Researcher: The target is a muconolactone isomerase domain-containing protein from Chloroflexota: MLYLVITTPLPGKPSEAQSDRQELWKWAAPLMDRGIIRDRYMYAKVGRGRMALFDVSSNEELHGYLSQWLEFVPAEMQVIPLMDSQAMMDYLASPTT

The starting nanobody, numbered sequentially along its chain: EVQLQASGGGLVQAGGSLRLSCAASGSSYDHITMAWYRQSPGKERELVAKSLTTRPIYADSVKGRFTISNDAAKNTVDLQMNSLKPEDTAVYYCNAHYHSWSGNTIRAGLVWGQGTQVTVSS

Folding the sequences together gives this model.
């Protein structure tokens, strides 16, 4: 299941946040190697934001990863469940309503 | 809102020990992560220790001497400081990151406690 996660970190002094961001990247690296985070780079927003694609088995698994992320860097997050366009087209083409 | 109440601190001789404690109270949240920072005169605040769910993180300068521990039932985090050195002299601050899930949105907060002075004399 694919989820788009849009993050906006809370404001803070760079010197207070630097080690937290370094630890976040160390945490994320193996998840990217395993394909759990599907994008090896994240789009940066103007300022301090990221977007990440998560490929997980359930909402509960995603919640676990995002809770770990938030232990490093406190952020506002928006979670957008994604559907494969072809799977949606196949569903809508079903003869049964 | 989350509020932090820190206690401990004081004057100690080099080689001595102190224990700092910080308690979180207030608004509901799904998860809270607590940490200790310190600030020496003329410097920026730096991380000392953070209590992660999986394992603690320590600054290199305090590894093996300081121990962070938490009690989730009491929402407290303690910093046991052993083998104190004069360079550990600073104002120590507890810090909390918290979040809550609301639909498809995670909202977060960050709060600092009041500082407590630790002075280590030669």
């Amino acid at each position: 299941m694919l989820y788009l996660v849009i993050t906006t970190p809370l404001p803070g002094k760079p010197s207070e946040a630097q080690s937290d961001r370094q630890e976040l990247w160390k945490w994320a690296a193996p998840l990217m190697d395993r394909g759990i985070i599907r994008d090896r780079y994240m789009y940066a927003k103007v300022g301090r934001g990221r977007m990440a694609l998560f490929d997980v088995s359930s909402n509960e698994e995603l919640h676990g990863y995002l809770s770990q992320w938030l232990e490093f860097v406190p952020a506002e997050m928006q979670v957008i469940p994604l559907m494969d366009s072809q799977a949606m087209m196949d569903y809508l083409a079903s003869p049964t309503t | 809102e989350v509020q932090l109440q820190a206690s401990g601190g004081g004057l100690v001789q080099a080689g001595g020990s102190l224990r700092l404690s910080c308690a979180a109270s207030g608004s509901s949240y799904d998860h809270i992560t607590m940490a200790w920072y310190r600030q020496s005169p003329g410097k920026e605040r730096e991380l000392v220790a953070k209590s992660l769910t999986t394992r603690p993180i320590y600054a290199d300068s305090v590894k093996g001497r300081f121990t962070i521990s938490n009690d989730a039932a009491k929402n407290t985090v303690d910093l046991q400081m052993n083998s104190l050195k004069p360079e550990d002299t600073a104002v120590y601050y507890c810090n909390a990151h918290y979040h809550s899930w609301s639909g498809n949105t995670i909202r977060a907060g960050l709060v600092w406690g009041q500082g407590t002075q630790v002075t280590v004399s030669s």

Modeller: None of these binders has been made or tested, so all structures and binding effects are predictions.

Researcher: What does T105P/R107H do in the binder's CDR3?

Modeller: The modelled interaction gets much weaker. Both original residues only graze the target, whereas P105 rests against its Q78 and H107 hydrogen-bonds to its E76. However, binder N104 loses its backbone pairing with target V79. Proline may distort the loop along that strand, though the edits aren't separated. We keep the starting sequence.

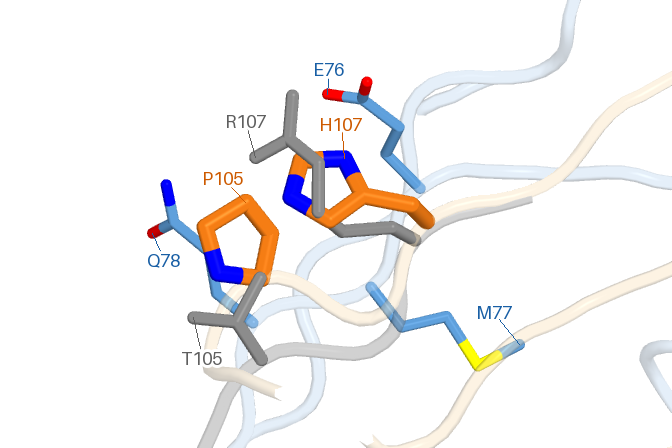
T105P/R107H beside target E76, M77 and Q78, with old side chains gray, new ones orange and target residues blue. Each close-up shows one of several predicted models, with close polar atoms joined by dashes; the text follows the consensus of the predictions, so the two can differ.

Researcher: And W101R, in the same loop?

Modeller: Predicted binding is essentially unchanged. Tryptophan lies against target H63, L66 and V79. Arginine stays against H63 and hydrogen-bonds to it and to N59, so polar contacts seem to compensate for the lost hydrophobic ones. The edit isn't kept.

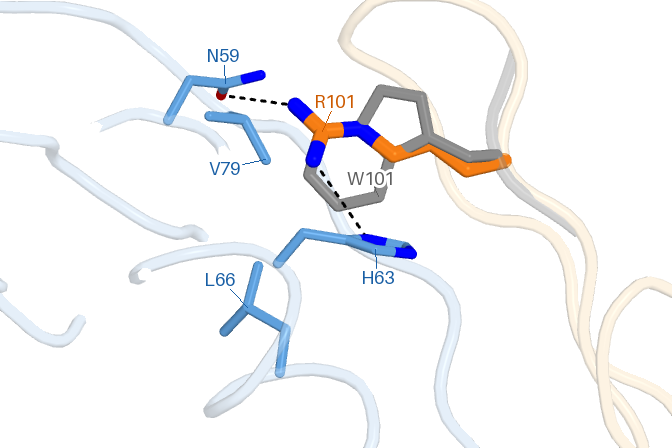
W101R with target N59, H63, L66 and V79.

Researcher: What about H31E/I106V/A108I?

Modeller: That mutant is far weaker in the model and has no reliable placement, so we drop it. In CDR1, glutamate replaces a histidine that hydrogen-bonds to target E71, inviting repulsion. Valine offers less to the target's hydrophobic L66, L70 and M77, and isoleucine at 108 might crowd its L10 and A75. Any of these could contribute.

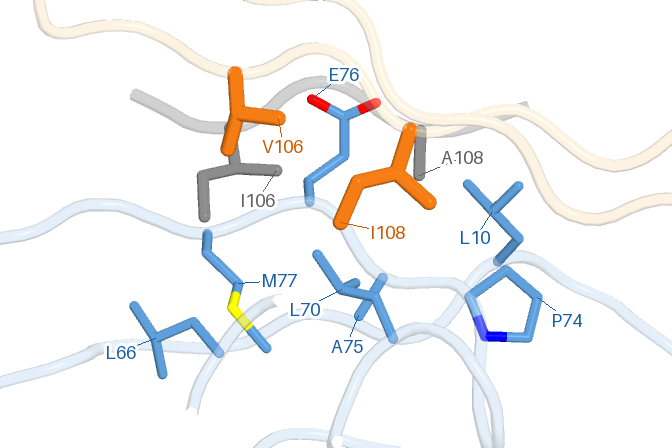
I106V/A108I superimposed on the parent pose, near target L10, L66, L70 and P74 to M77.

Researcher: Suppose W101R comes with A108S.

Modeller: The modelled interaction gets stronger, and W101R/A108S becomes the parent sequence. Serine keeps alanine's contacts with target L10 and A75, reaches P74 and hydrogen-bonds to the A75 backbone. Binder H99 and T105 also gain hydrogen bonds, to target S67 and Q78 respectively. Since W101R alone is neutral, the gain probably comes from placing a small hydroxyl beside the target's backbone.

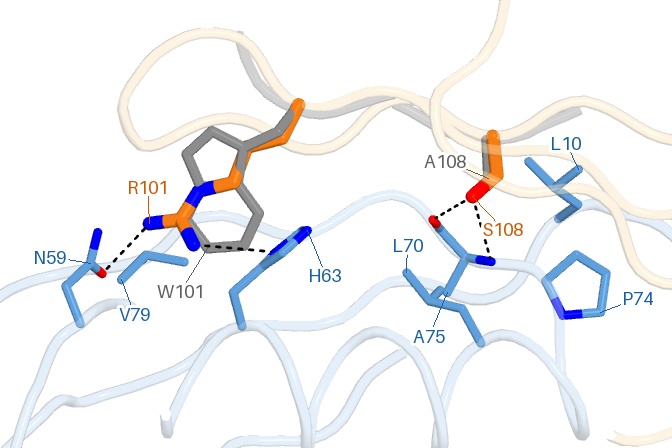
W101R/A108S among target L10, N59, H63, L70, P74, A75 and V79.

Researcher: How does L52R/T53S/R107K fare?

Modeller: Predicted binding weakens sharply, with no dependable pose, and the parent sequence stands. In CDR2, L52 covers target E71 and F72, while T53 hydrogen-bonds to E71 through both backbone and side chain. Losing leucine's hydrophobic surface or threonine's branch may unsettle that patch. Binder R107 has little contact to lose.

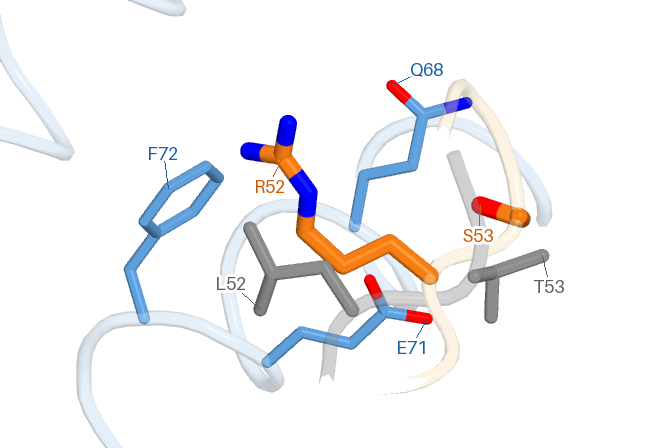
L52R/T53S near target Q68, E71 and F72.

Researcher: What if CDR3 takes on aromatics, with H97W/R101Y/R107F?

Modeller: The modelled interaction is much weaker, and the binder finds no convincing position. Tryptophan may be too large where H97 meets target P74, and tyrosine replaces the arginine bonded to target N59 and H63. Position 101 does accept tryptophan, so ring bulk there is an unlikely explanation. We discard these edits.

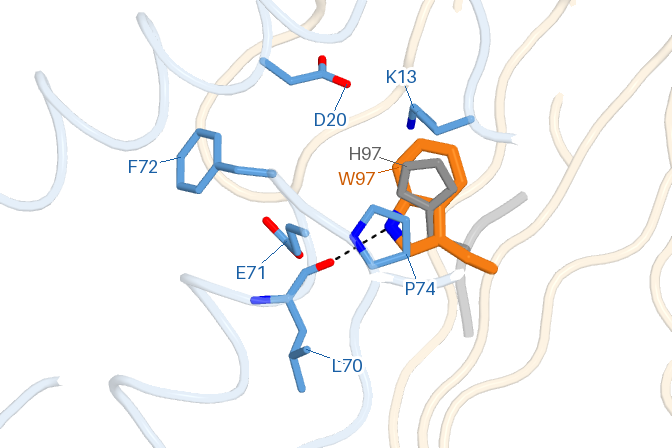
H97W with target K13, D20, L70, E71, F72 and P74.

Researcher: And the conservative pair T33V/I106L?

Modeller: It weakens the modelled interaction greatly and isn't kept. In CDR1, valine still touches target E71. Leucine retains isoleucine's contacts with target L66, L70 and M77, including the backbone pairing. Only binder R101's hydrogen bond to target N59 disappears, which hardly explains so large a drop.

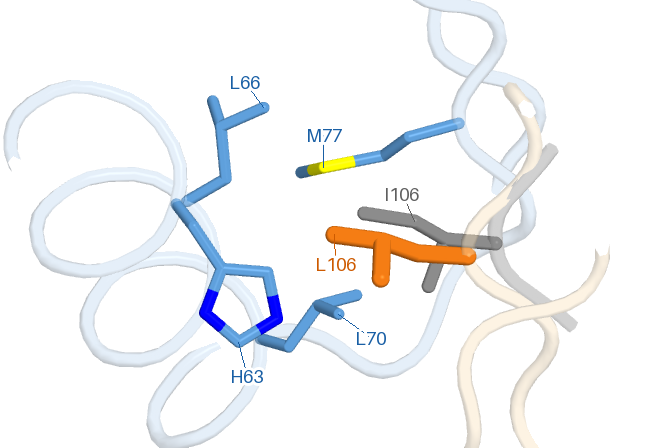
I106L beside target H63, L66, L70 and M77.

Researcher: What happens with L110R, further along CDR3?

Modeller: Predicted binding strengthens, so R110 joins the parent sequence. Leucine only brushes target L10. Arginine lies against it and hydrogen-bonds to the backbone of target P11. Its long aliphatic stem and polar tip appear to suit a loop offering both a hydrophobic side chain and an accessible carbonyl.

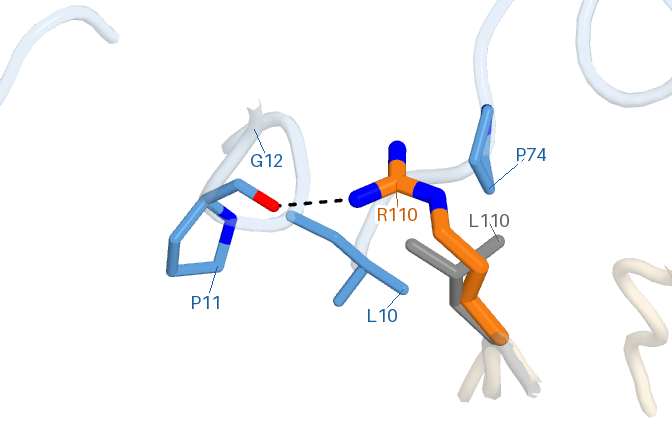
L110R with target L10, P11, G12 and P74.

Researcher: How about T33V/H97Q/R110S?

Modeller: The modelled interaction becomes far weaker. V33 still meets target E71, and Q97 still meets P74, but the hydrogen bonds H97 makes in the parent sequence to the target's L70 and E71 backbone are gone. Serine at 110 looks too short, losing the P11 bond and most contact with L10. Binder R45 also loses its salt bridge to target E16. The blame could be shared, and nothing carries forward.

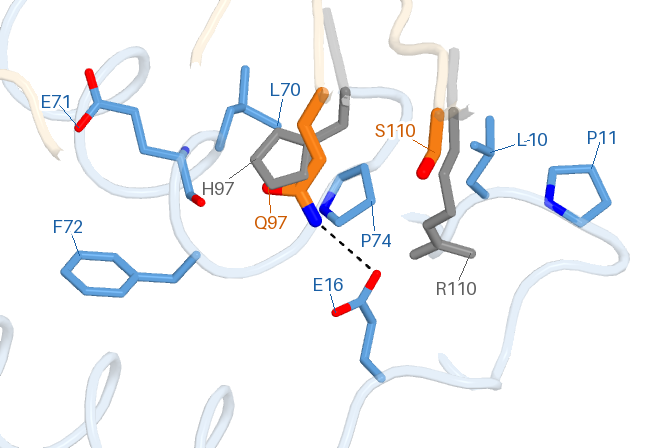
H97Q/R110S with target L10, P11, E16, L70, E71, F72 and P74.

Researcher: What does R55Y do in CDR2?

Modeller: It leaves predicted binding about level. Arginine has no consistent partner in this parent sequence, and tyrosine merely skims target F72, so little seems to be lost or gained. R55 stays.

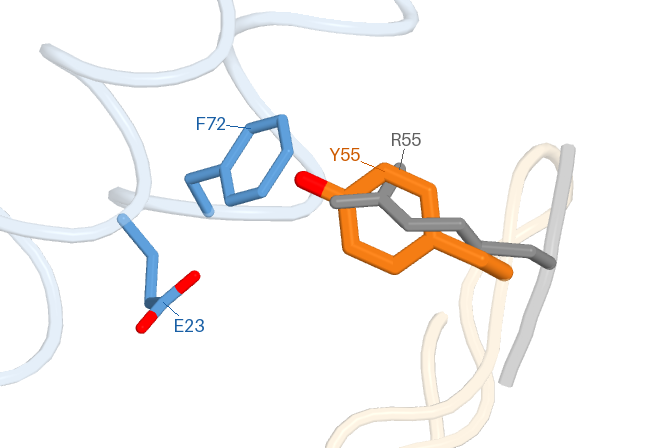
R55Y near target E23 and F72.

Researcher: And L52F/T53K/S108G?

Modeller: A much weaker modelled interaction results, so we set it aside. Phenylalanine touches target E71 but loses leucine's contact with F72. Lysine gives up threonine's hydrogen bonds to E71 without forming a salt bridge. Glycine loses serine's hold on target P74 and A75 and barely reaches L10. The framework's R45 also parts from target E16, so the damage is spread widely.

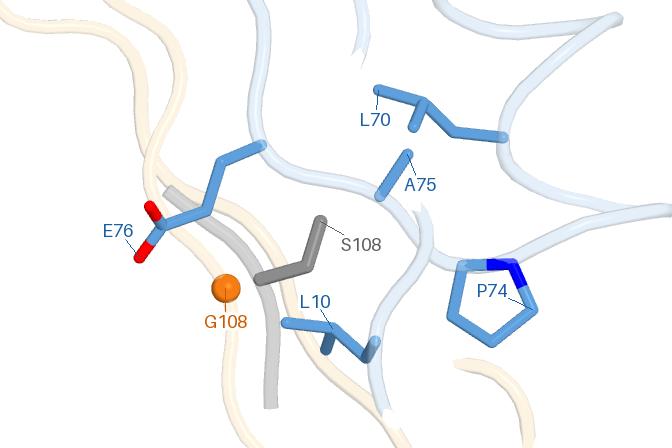
S108G beside target L10, L70, P74, A75 and E76.

Researcher: What comes of T105A/R107K?

Modeller: Predicted binding falls a long way, and the parent sequence remains. Lysine rests on target E76 as arginine now does, but alanine loses threonine's packing and hydrogen bond with target Q78. Binder N104 and R110 also slip off target V79 and L10. Threonine favors extended strands and may steady this stretch, although its role isn't isolated.

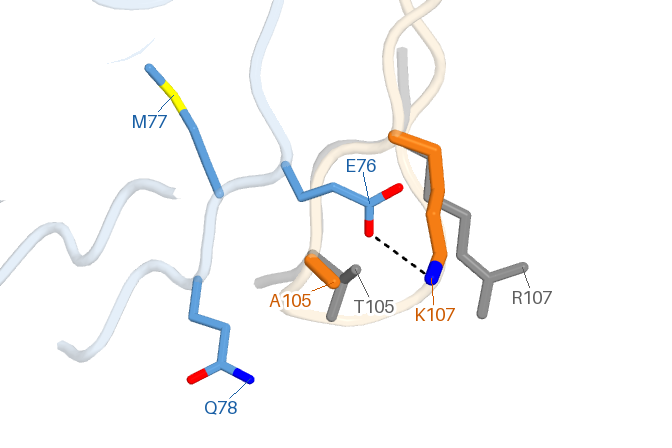
T105A/R107K along target E76, M77 and Q78.

Researcher: Where does T33R/H99E/G109T leave things?

Modeller: The modelled interaction is far weaker, without a trustworthy pose, and we keep none of it. Arginine adds bulk where T33 meets target E71. Glutamate replaces a histidine that hydrogen-bonds to target S67 and touches L70. Threonine restricts a flexible glycine near target L10. These can't be told apart here.

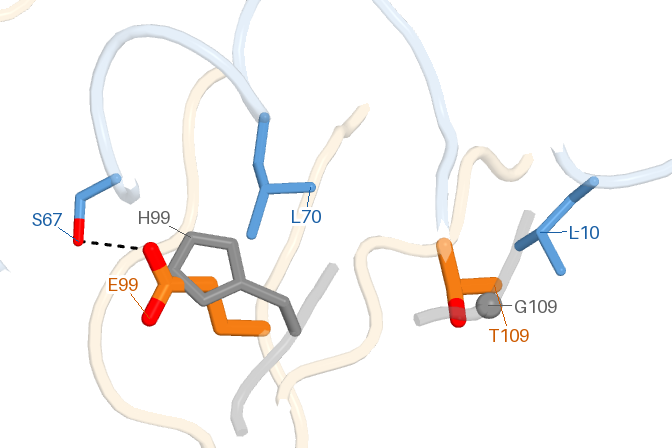
H99E/G109T with target L10, S67 and L70.

Researcher: What about H31R/T54V/I106Y, with edits across the CDRs?

Modeller: The modelled interaction gets stronger, and this mutant becomes the parent sequence. Arginine turns histidine's hydrogen bond with target E71 into a salt bridge. Valine settles against target Q68, which threonine hardly reaches. Tyrosine keeps isoleucine's contacts with target L66, L70 and M77, extends to V79 and H63, and hydrogen-bonds to H63. These gains apparently outweigh the hydrogen bonds that binder K50 and H97 lose to the target's backbone around E71, though no single edit can take the credit.

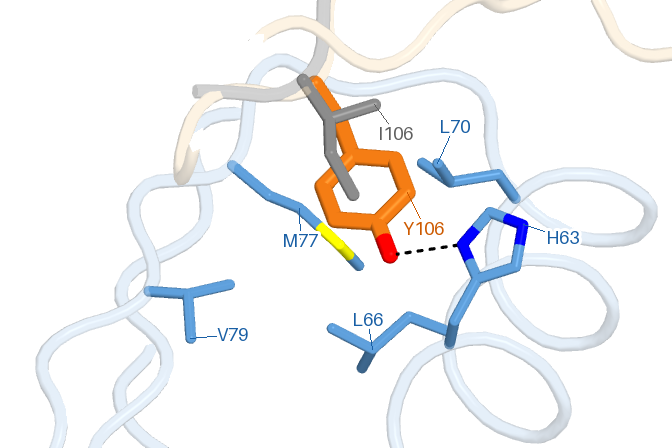
I106Y among target H63, L66, L70, M77 and V79.

Researcher: And H99E by itself?

Modeller: Predicted binding is drastically weaker, and no credible pose emerges. Histidine sits against target S67 and L70. A carboxylate there is probably costly to bury and may be repelled by nearby target E71. This edit could therefore account for the earlier T33R/H99E/G109T result as well. We retain H99.

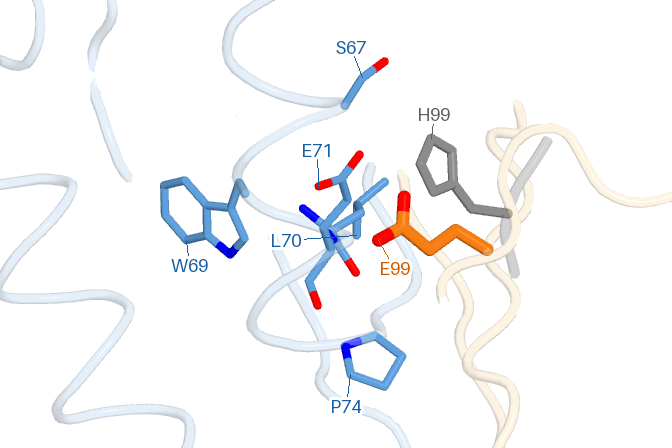
H99E superimposed on the parent pose, near target S67, W69, L70, E71 and P74.

Researcher: What does R55Y/T105K do?

Modeller: It makes the modelled interaction much weaker and changes the pose, so it isn't adopted. In this parent sequence R55 forms a salt bridge with target E23, so its earlier neutral replacement may no longer be harmless. Y55 instead bonds through its backbone to target Q68. Lysine at 105 loses threonine's hold on target Q78 and only grazes P11.

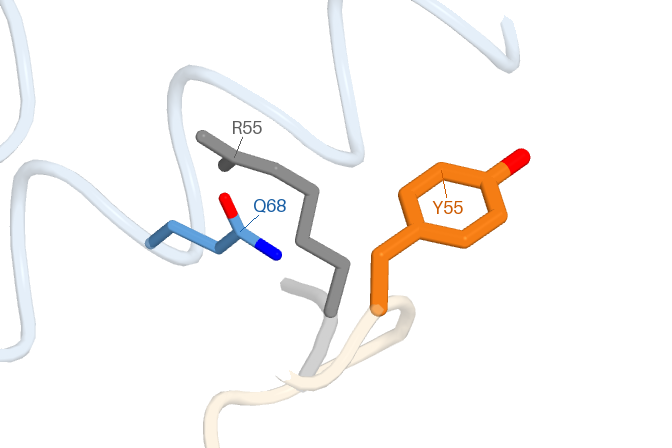
R55Y near target Q68, with the parent binder superimposed on the mutant's pose.

Researcher: Which design comes out best overall?

Modeller: The one carrying H31R/T54V/W101R/I106Y/A108S/L110R. Its predicted binding is far stronger than at the start, and its interface is modelled with confidence.

Its sequence is: EVQLQASGGGLVQAGGSLRLSCAASGSSYDRITMAWYRQSPGKERELVAKSLTVRPIYADSVKGRFTISNDAAKNTVDLQMNSLKPEDTAVYYCNAHYHSRSGNTYRSGRVWGQGTQVTVSS

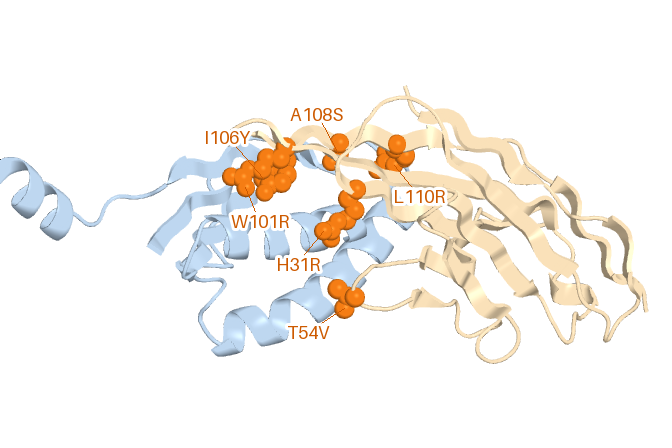
The whole final complex, with the target pale blue, the binder pale orange and side chains that differ from the start as orange spheres.

Researcher: So what does this target want from a binder?

Modeller: The predictions favor a CDR3 that pairs with the target's strand, using the backbones of binder N104 and Y106 against target V79 and M77, with T105 bonded to Q78. The best design covers the target's L66 and L70 patch with an aromatic at 106. A small hydroxyl at 108 and a long arginine at 110, both able to reach the target's backbone, have the clearest support. Position 101 accepts tryptophan or arginine.

Around target E71 and F72, the favored binder has R31, T33, L52 and T53, with histidines at 97 and 99 close by. Its positive R45, K50 and R55 meet the target's acidic E16, D20 and E23.

The clearest thing to avoid is glutamate at binder position 99. Glutamate at 31, shrinking 106, 108 or 110, and replacing 33, 52, 53, 97, 105 or 107 also accompany weaker predicted binding, but only in combined mutants, so those warnings are less certain.